# Reading a nanobody interface on a carrier domain

## The starting design and how it sits

The target is a carrier domain-containing protein from Gammaproteobacteria. Carrier domains are small helical proteins that ferry chemical intermediates between enzymes. The binder is a nanobody, a single antibody domain that makes most of its contacts through three loops, CDR1, CDR2 and CDR3. Residues are numbered sequentially along each chain.

All structures and outcomes here, better, worse or unchanged, are computed estimates, not laboratory measurements.

Target sequence: MSDKMTQVRITDFILDRLSAQTHQPKENIDIQLPLANYGVDSIHALSLCAELEEWLNIEIEPTIAWDYPTIAQMAEFLESEVTAASR

Starting binder sequence: QVQLQESGGGLVQPGGSLRLSCAASGDTSSIDYTGWYRQAPGHQRELVAVKTRHGYTYYTESVKGRFTISRDNARKMVYLQMNSLKPEDTAVYYCNAEVTTNPGSVLAYDDYWGQGTQVTVSS

Backbone model:
Amino acid sequence: MSDKMTQVRITDFILDRLSAQTHQPKENIDIQLPLANYGVDSIHALSLCAELEEWLNIEIEPTIAWDYPTIAQMAEFLESEVTAASR
Amino acid sequence: QVQLQESGGGLVQPGGSLRLSCAASGDTSSIDYTGWYRQAPGHQRELVAVKTRHGYTYYTESVKGRFTISRDNARKMVYLQMNSLKPEDTAVYYCNAEVTTNPGSVLAYDDYWGQGTQVTVSS
Repeated sequence: MSDKMTQVRITDFILDRLSAQTHQPKENIDIQLPLANYGVDSIHALSLCAELEEWLNIEIEPTIAWDYPTIAQMAEFLESEVTAASR
Repeated sequence: QVQLQESGGGLVQPGGSLRLSCAASGDTSSIDYTGWYRQAPGHQRELVAVKTRHGYTYYTESVKGRFTISRDNARKMVYLQMNSLKPEDTAVYYCNAEVTTNPGSVLAYDDYWGQGTQVTVSS
């Protein structure tokens, strides 16, 4: 029941924010590698979670960056949460 | 309003290549996502490839490494280069554009579709 386009939209959002935070072009960010590979620290991760929580209008545990340490994993998890909340 | 027109479909042998084109008109500056879907007889329409406003590209697993989506914003064109075509790629291919209707919602989009172009891969 996964909505692929919702995952794509979340992935794109995270890429945009990480590109801005790390000053790296989006092309240089691999969604399958841990965020830590790009110098994302806990303050950046908390800021990202807060932005996602506001945009997606769901509650997001700040620990998700540890539970889902890649963009791909985080987007997949968040898509499932958005889909569940919209029911 | 956005209007889309596909072209470039046809009959090709397995292993061949085709390039699909999609011309966009209307309020094209508001497009957030553009991509390609396909529908084979007896199947639901499925996402093939999409390019986001931030430049991220997604491909469904069965076409990775064979298909390439690209966009020319100046000409308002989207392309799908299809290489190493297989019989299972046979479908009507639809150009799609999504426009955000509420920037505060991940689910608030209008979809615009072309009329479709047939791709047939057969020996």

In the starting model, the nanobody lies mainly against a target helix running from K4 to D16. CDR2 supplies V50, T52, H54, Y56 and Y58, which cover M5, V8, T11, D12 and L15. From CDR3, E98 forms a salt bridge with target R9, while V106 sits among target R9, W55, L56 and V82. In CDR1, Y33 rests on M5 and R9. The site is therefore mixed: greasy patches, with a positive charge at R9 and a negative one at D12.

Each design below is compared with the incumbent, the best design so far. A design that improves on it becomes the new incumbent, and its changes are carried forward.

## CDR1 and CDR2 over R9 and D12

The first design makes two changes, Y33A in CDR1 and T52A in CDR2, written Y33→A/T52→A. The pair is predicted to bind more tightly, and it becomes the incumbent. Y33 touched M5 and R9, whereas A33 keeps only R9. T52 had a hydrogen bond to D12, whereas A52 merely touches it. In exchange, the binder's D32 gains a salt bridge with R9. Perhaps the smaller residue at 33 leaves D32 freer to reach that arginine, but the two changes are not separated.

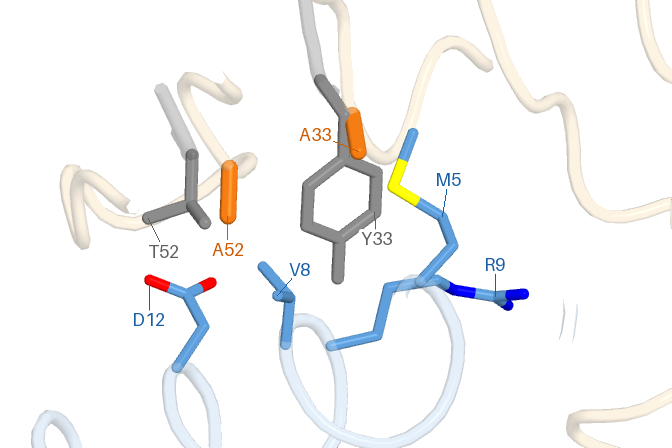
Close-up of Y33→A and T52→A, old side chains gray and new ones orange, with target residues M5, V8, R9 and D12 in blue. Only one of the repeated predictions is pictured each time, with dashes for its possible hydrogen bonds; the text goes by what most predictions agree on, which may be fewer bonds.

Next comes D32→S/A52→T/E98→V, one change in each CDR. This design is predicted to destabilize the complex severely, so the incumbent stays. S32 has lost the salt bridge with R9, and V98 touches M5 and R9 without the charge pairing E98 had. T52 regains its hydrogen bond to D12, but backbone hydrogen bonds from H54 and G55 disappear. A likely factor is that R9 loses both acidic partners at once, though the design cannot say which change matters most.

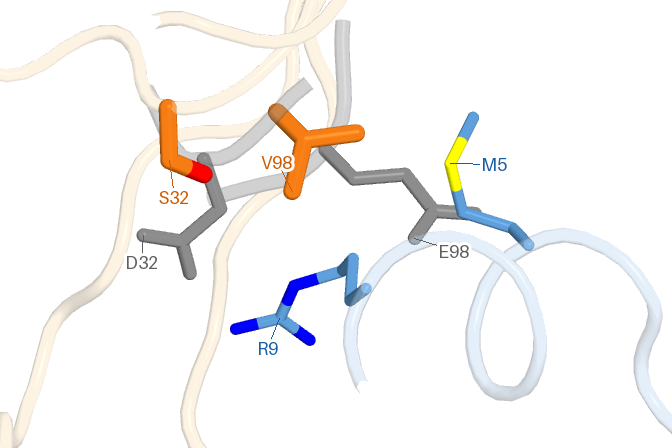
Close-up of D32→S and E98→V, with target residues M5 and R9.

## CDR3 at the W55 patch

V106→F is a single change in CDR3, at the patch formed by target T6, W55, L56 and V82. The calculation rates it about level with the incumbent, which is kept. F106 holds those four contacts and adds R9 and I10, while the backbone hydrogen bond from position 106 to R9 is lost. The larger aromatic ring suits a greasy patch, and its extra contact may simply offset the lost bond.

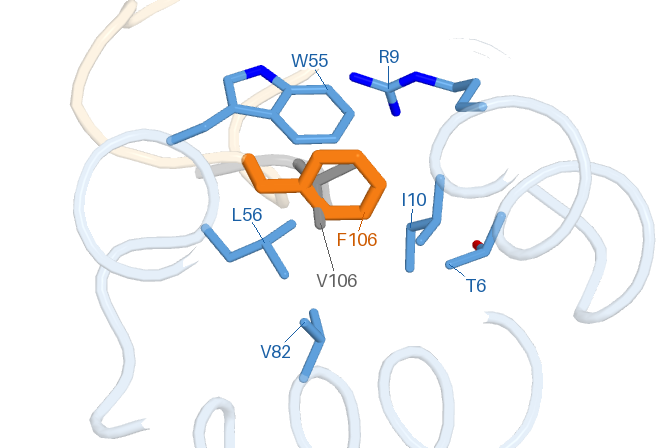
Close-up of V106→F, with target residues T6, R9, I10, W55, L56 and V82.

## The CDR2 loop along the helix

R53→G/Y56→W/Y58→M changes three CDR2 positions. The combination is expected to hurt binding badly, and the incumbent stands. Before the change, Y56 covers V8, T11, D12, L15 and I31 and also makes a backbone hydrogen bond to D12; Y58 covers K4 and V8; R53 only grazes D12. The model gives no reliable placement for the new version, so its contacts cannot be compared. One possibility is that tryptophan is too bulky for the place Y56 fills.

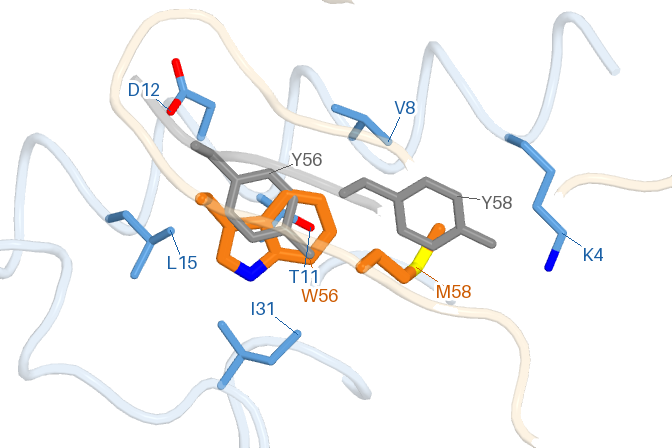
Close-up of Y56→W and Y58→M, with target residues K4, V8, T11, D12, L15 and I31.

G55→P/N96→D pairs a CDR2 change with one at the start of CDR3. It is strongly disfavored by the calculation and is not carried forward. In the incumbent, G55 offers a backbone hydrogen bond to D12, and N96 has only a slight contact with M5. Again there is no trustworthy pose to compare. Proline lacks the backbone N–H of other residues and is rigid, which may disturb this stretch of loop.

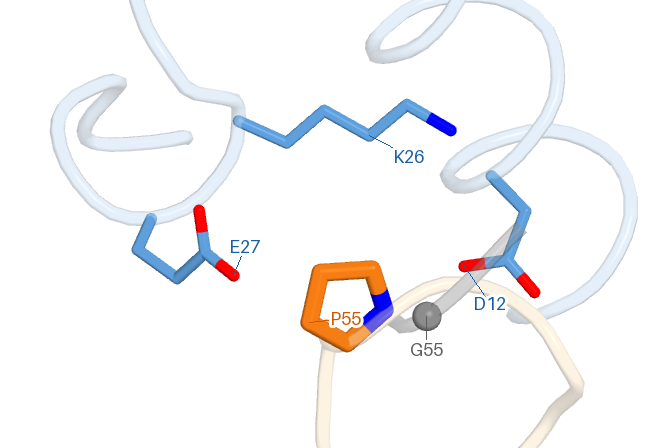
Close-up of G55→P, with target residues D12, K26 and E27.

G55→V/Y56→L/Y58→E returns to the same loop. It is predicted to bind much more weakly, leaving the incumbent in place. The positions start with the roles already described: G55 bonding to D12 through its backbone, Y56 spread over five target residues, and Y58 on K4 and V8. The new contacts are not reliably modelled. Leucine is greasy but smaller than tyrosine and not aromatic, so it may fill the Y56 site less well.

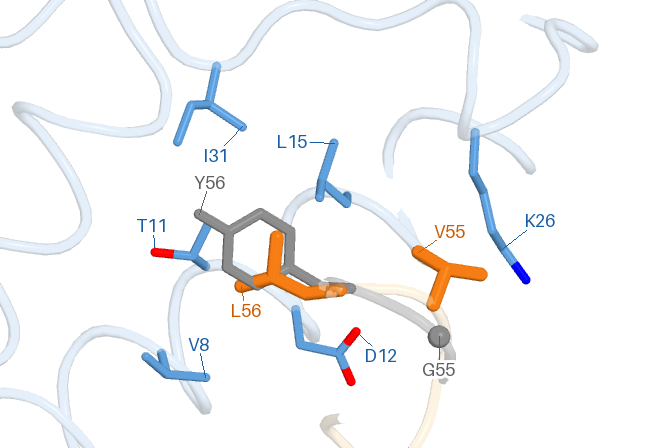
Close-up of G55→V and Y56→L, with target residues V8, T11, D12, L15, K26 and I31.

G55→Y/Y56→H is the next pair in CDR2. It is predicted to diminish binding by a large margin, and the incumbent holds. Here the pose can be read. Y55 keeps the backbone hydrogen bond to D12, and H56 keeps its own, along with T11, D12 and L15, but contact with V8 and I31 is gone. Histidine is smaller and more polar than tyrosine, a plausible reason for poorer cover of the greasy residues. V106 also loses its backbone bond to R9.

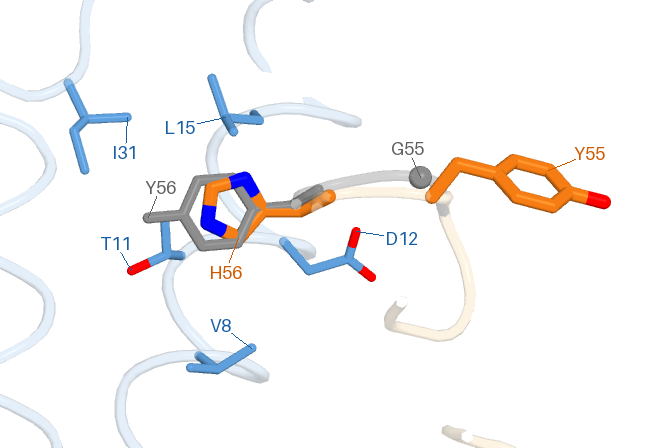
Close-up of G55→Y and Y56→H, with target residues V8, T11, D12, L15 and I31.

## CDR3 beside R9 and W55

T100→E is a single change in CDR3. It is predicted to boost binding, and E100 joins the incumbent. T100 only grazed R9, and E100 has no steady contact of its own in this model. Elsewhere, R53 gains a backbone hydrogen bond to D12 and Y109 touches R9, while V106 loses its backbone bond to R9. The contacts do not settle the cause; a negative charge in the neighborhood of a positive arginine may help even without a direct bond.

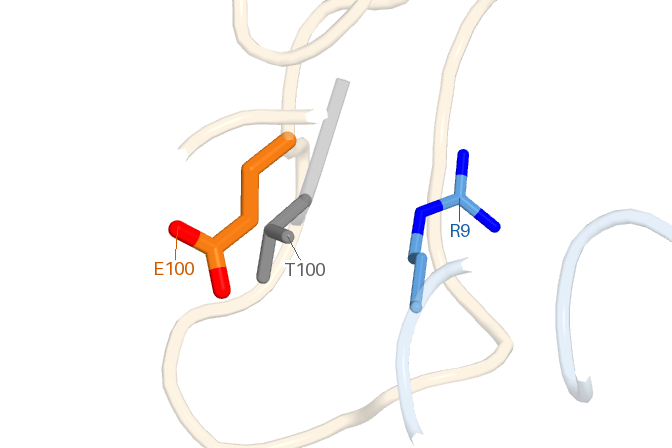
Close-up of T100→E, with target residue R9.

E98→V/S105→Y/V106→F changes three CDR3 positions together. This design is favored by the calculation over the incumbent and replaces it. V98 gives up a salt bridge with R9 but now touches M5 as well as R9. The charge pairing passes to E100, which now bridges to R9. Y105, previously without steady contact, grazes W55. F106 adds I10 to the patch V106 covered and gains backbone hydrogen bonds to R9 and W55. The added greasy surface is a likely contributor, but the credit belongs to the set, since V106→F alone was neutral in an earlier incumbent.

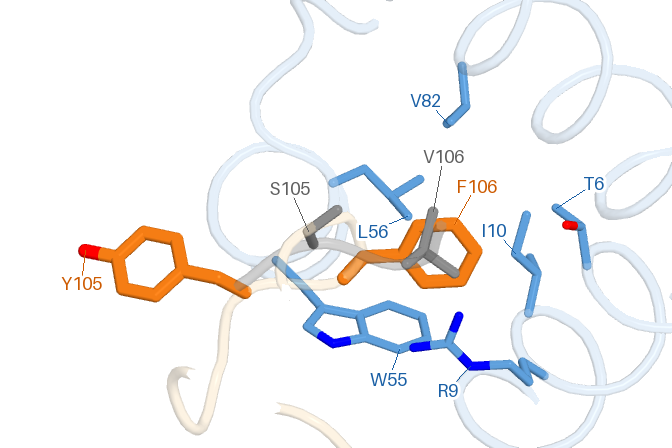
Close-up of S105→Y and V106→F, with target residues T6, R9, I10, W55, L56 and V82.

Y56→E/F106→R puts charged side chains at one CDR2 and one CDR3 position. The pair is predicted to destabilize the complex heavily, so neither is kept. E56 loses L15 and I31, though it retains V8, T11, D12 and the backbone bond. R106 leaves the whole patch around W55 and touches only target A85. Charged groups are poorly suited to greasy surroundings, which fits both losses.

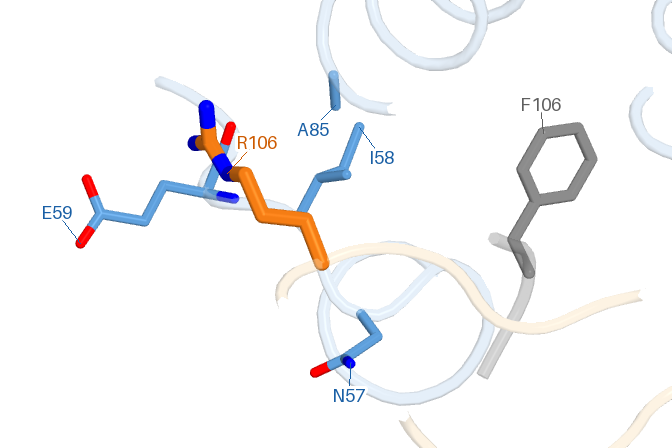
Close-up of F106→R, the old binder laid onto the new pose, with target residues N57, I58, E59 and A85.

## Where the three loops meet the target

D32→L/G104→K/Y109→F spans CDR1 and CDR3. It is expected to hurt a great deal, and the incumbent remains. L32 no longer has the salt bridge with R9 and only grazes it. G104 had slight contact with E54 and W55; K104 has none that is steady. F109 touches R9 as lightly as Y109 did. Replacing an acid with an uncharged side chain next to R9 is the clearest loss, although the changes came together.

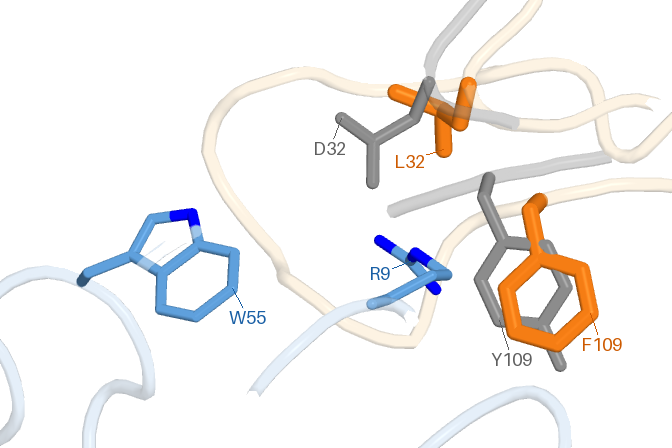
Close-up of D32→L and Y109→F, with target residues R9 and W55.

Y58→W is a lone change in CDR2. It is predicted to leave binding essentially unchanged, and the incumbent is retained. W58 rests on K4 and V8 exactly as Y58 did, and the only listed loss is Y37's contact with M5. Both are large aromatic side chains, which may be why one substitutes for the other.

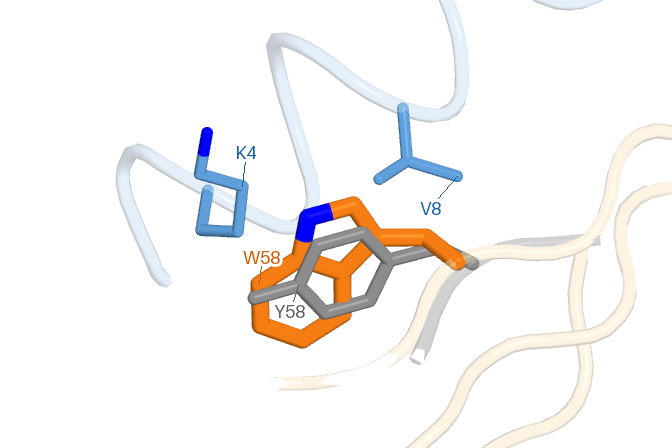
Close-up of Y58→W, with target residues K4 and V8.

A52→T/G104→R/F106→P combines one CDR2 change with two in CDR3. It is predicted to bind far more weakly, and the incumbent continues. T52 regains a hydrogen bond to D12, and R104 gains a backbone one to N57. However, P106 keeps only W55 and the backbone bond to R9, losing T6, I10, L56 and V82. Backbone bonds to D12 from R53, H54 and G55 vanish too. Proline is smaller than phenylalanine and has no aromatic ring, so it probably leaves the patch underfilled.

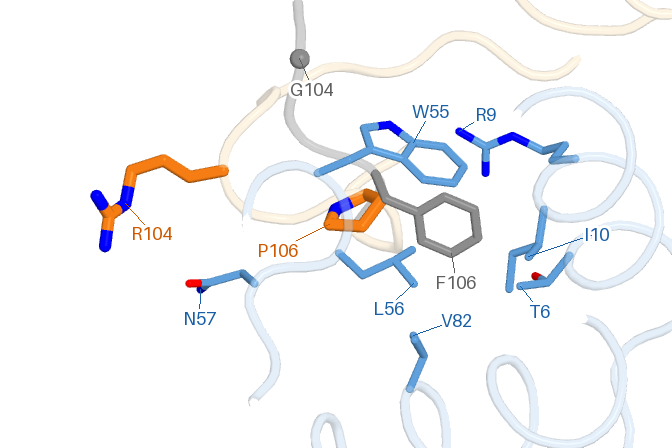
Close-up of G104→R and F106→P, with target residues T6, R9, I10, W55, L56, N57 and V82.

## The V50 contact and its neighbors

V50→H/N96→D changes a CDR2 residue facing M5 and V8, and a CDR3 residue that grazes M5. The pair is strongly disfavored by the calculation and is dropped. H50 keeps M5 but loses V8, and D96 still only grazes M5. E100 loses a hydrogen bond to W55, and L107 loses V82. Histidine's polarity may suit this greasy spot poorly.

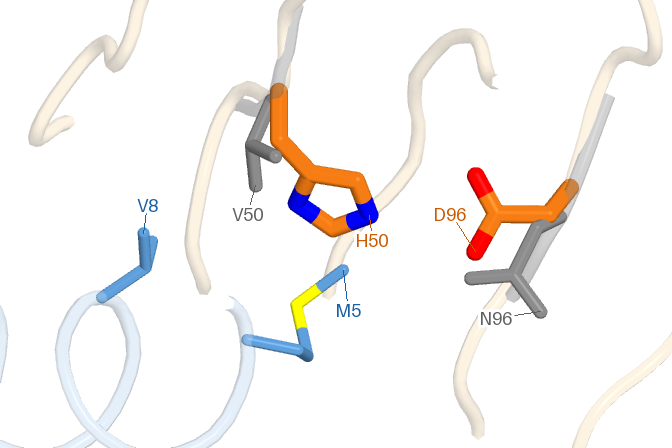
Close-up of V50→H and N96→D, with target residues M5 and V8.

V50→H is then tested by itself. The single change is predicted to destabilize the complex severely, and V50 stays. Contact with V8 is lost again, as is L107's contact with V82. This isolates the position: histidine here is enough for a large predicted loss, with or without D96. The polarity argument still fits.

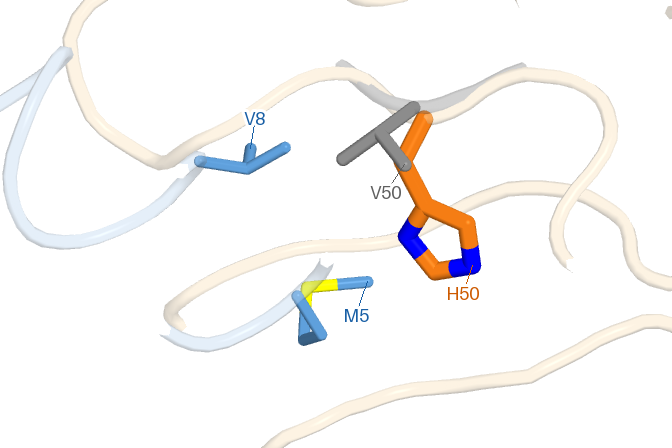
Close-up of V50→H, with target residues M5 and V8.

Y58→T/F106→A/Y109→F trims side chains in CDR2 and CDR3. It is predicted to weaken binding greatly, so the incumbent is unchanged. T58 keeps V8 but loses K4. A106 keeps W55, including the backbone bond, but gives up T6, R9, I10, L56 and V82. F109 grazes R9 as before. The loss of size at 106 is a reasonable suspect, since alanine is too small to cover so many residues.

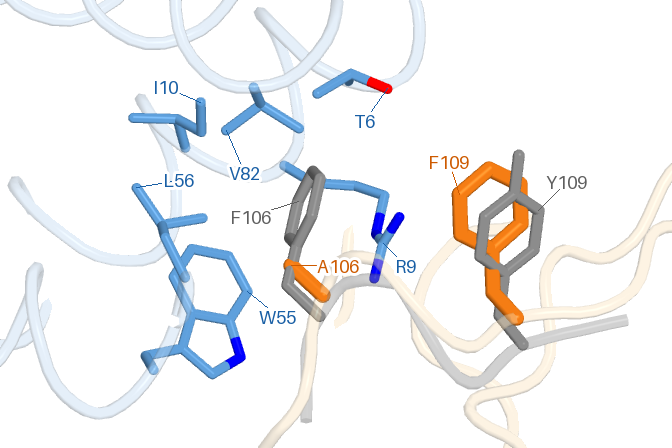
Close-up of F106→A and Y109→F, with target residues T6, R9, I10, W55, L56 and V82.

D32→A/Y58→I pairs CDR1 with CDR2. The calculation expects it to hurt severely, and it is set aside. In the incumbent, D32 bridges to R9 and Y58 covers K4 and V8. No dependable pose is available for the new version. Alanine cannot carry the charge that pairs with R9, which may account for part of the loss.

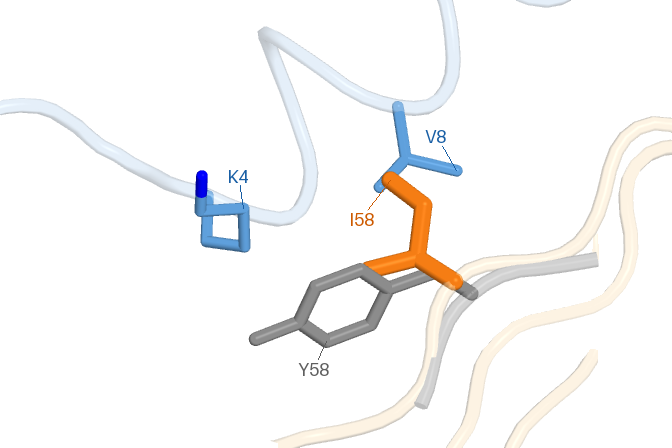
Close-up of Y58→I, the variant laid onto the earlier design's pose, with target residues K4 and V8.

H54→Y is a single change in CDR2. It is predicted to be neutral, so the incumbent is kept. Y54 repeats every contact of H54: backbone hydrogen bonds to D12 and K26, and contact with D12 and D16. Because the backbone makes those bonds, they need not depend on which side chain is present.

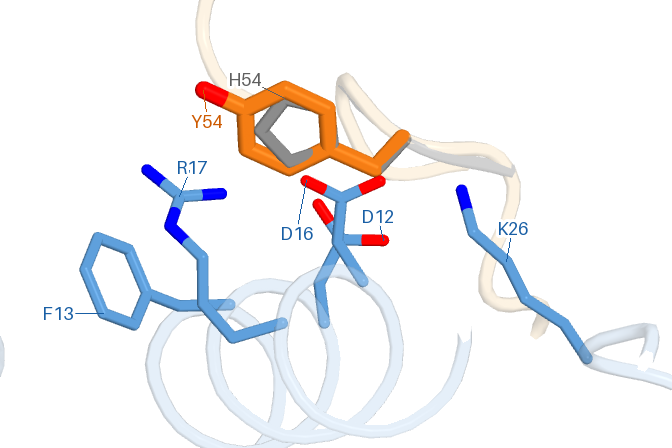
Close-up of H54→Y, with target residues D12, F13, D16, R17 and K26.

## The best design and what this target wants

The overall best is the design that gained V98, Y105 and F106, on top of A33, A52 and E100. It is predicted to bind far more tightly than the start.

Best binder sequence: QVQLQESGGGLVQPGGSLRLSCAASGDTSSIDATGWYRQAPGHQRELVAVKARHGYTYYTESVKGRFTISRDNARKMVYLQMNSLKPEDTAVYYCNAVVETNPGYFLAYDDYWGQGTQVTVSS

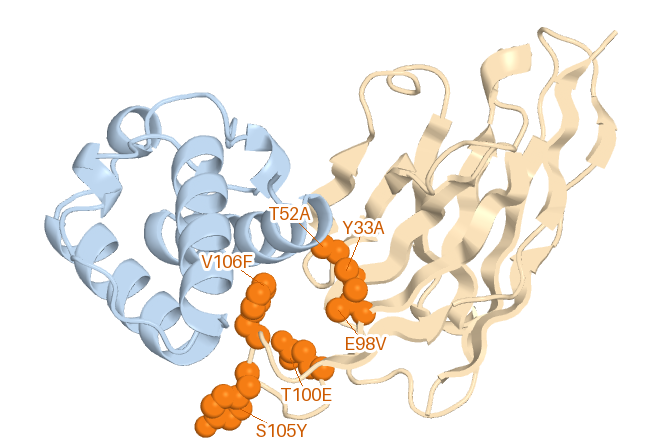
The whole final complex, target pale blue and binder pale orange, with the side chains that differ from the start as orange spheres.

The predictions favor a binder that answers each part of the site in kind. Near target R9 they favor acids: D32 and E100 both bridge to it in the best design. All three replacements of D32 (S, L and A) fell in much weaker designs, though always beside other changes.

Against M5 and V8, they favor a small greasy side chain at 50; histidine alone is predicted to be costly. At 58, tyrosine and tryptophan are interchangeable, while M, E, T and I appeared only in poor combinations.

Over V8, T11, L15 and I31, they favor keeping Y56. W, L, H and E all accompanied large losses, never alone. Changes at G55 share that pattern and that doubt, so its backbone contact with D12 is best left undisturbed. Position 54 tolerates histidine or tyrosine.

At the patch of T6, I10, W55, L56 and V82, they favor a greasy side chain at 106. Valine and phenylalanine scored alike when compared directly, and phenylalanine belongs to the best set. Arginine, proline and alanine there are best avoided, though each was tried with other changes.

Lastly, one more hydrogen bond is no guarantee. Threonine at 52 bonds to D12, yet both designs that restored it were predicted to be much weaker, again in company. The whole interface has to be judged together.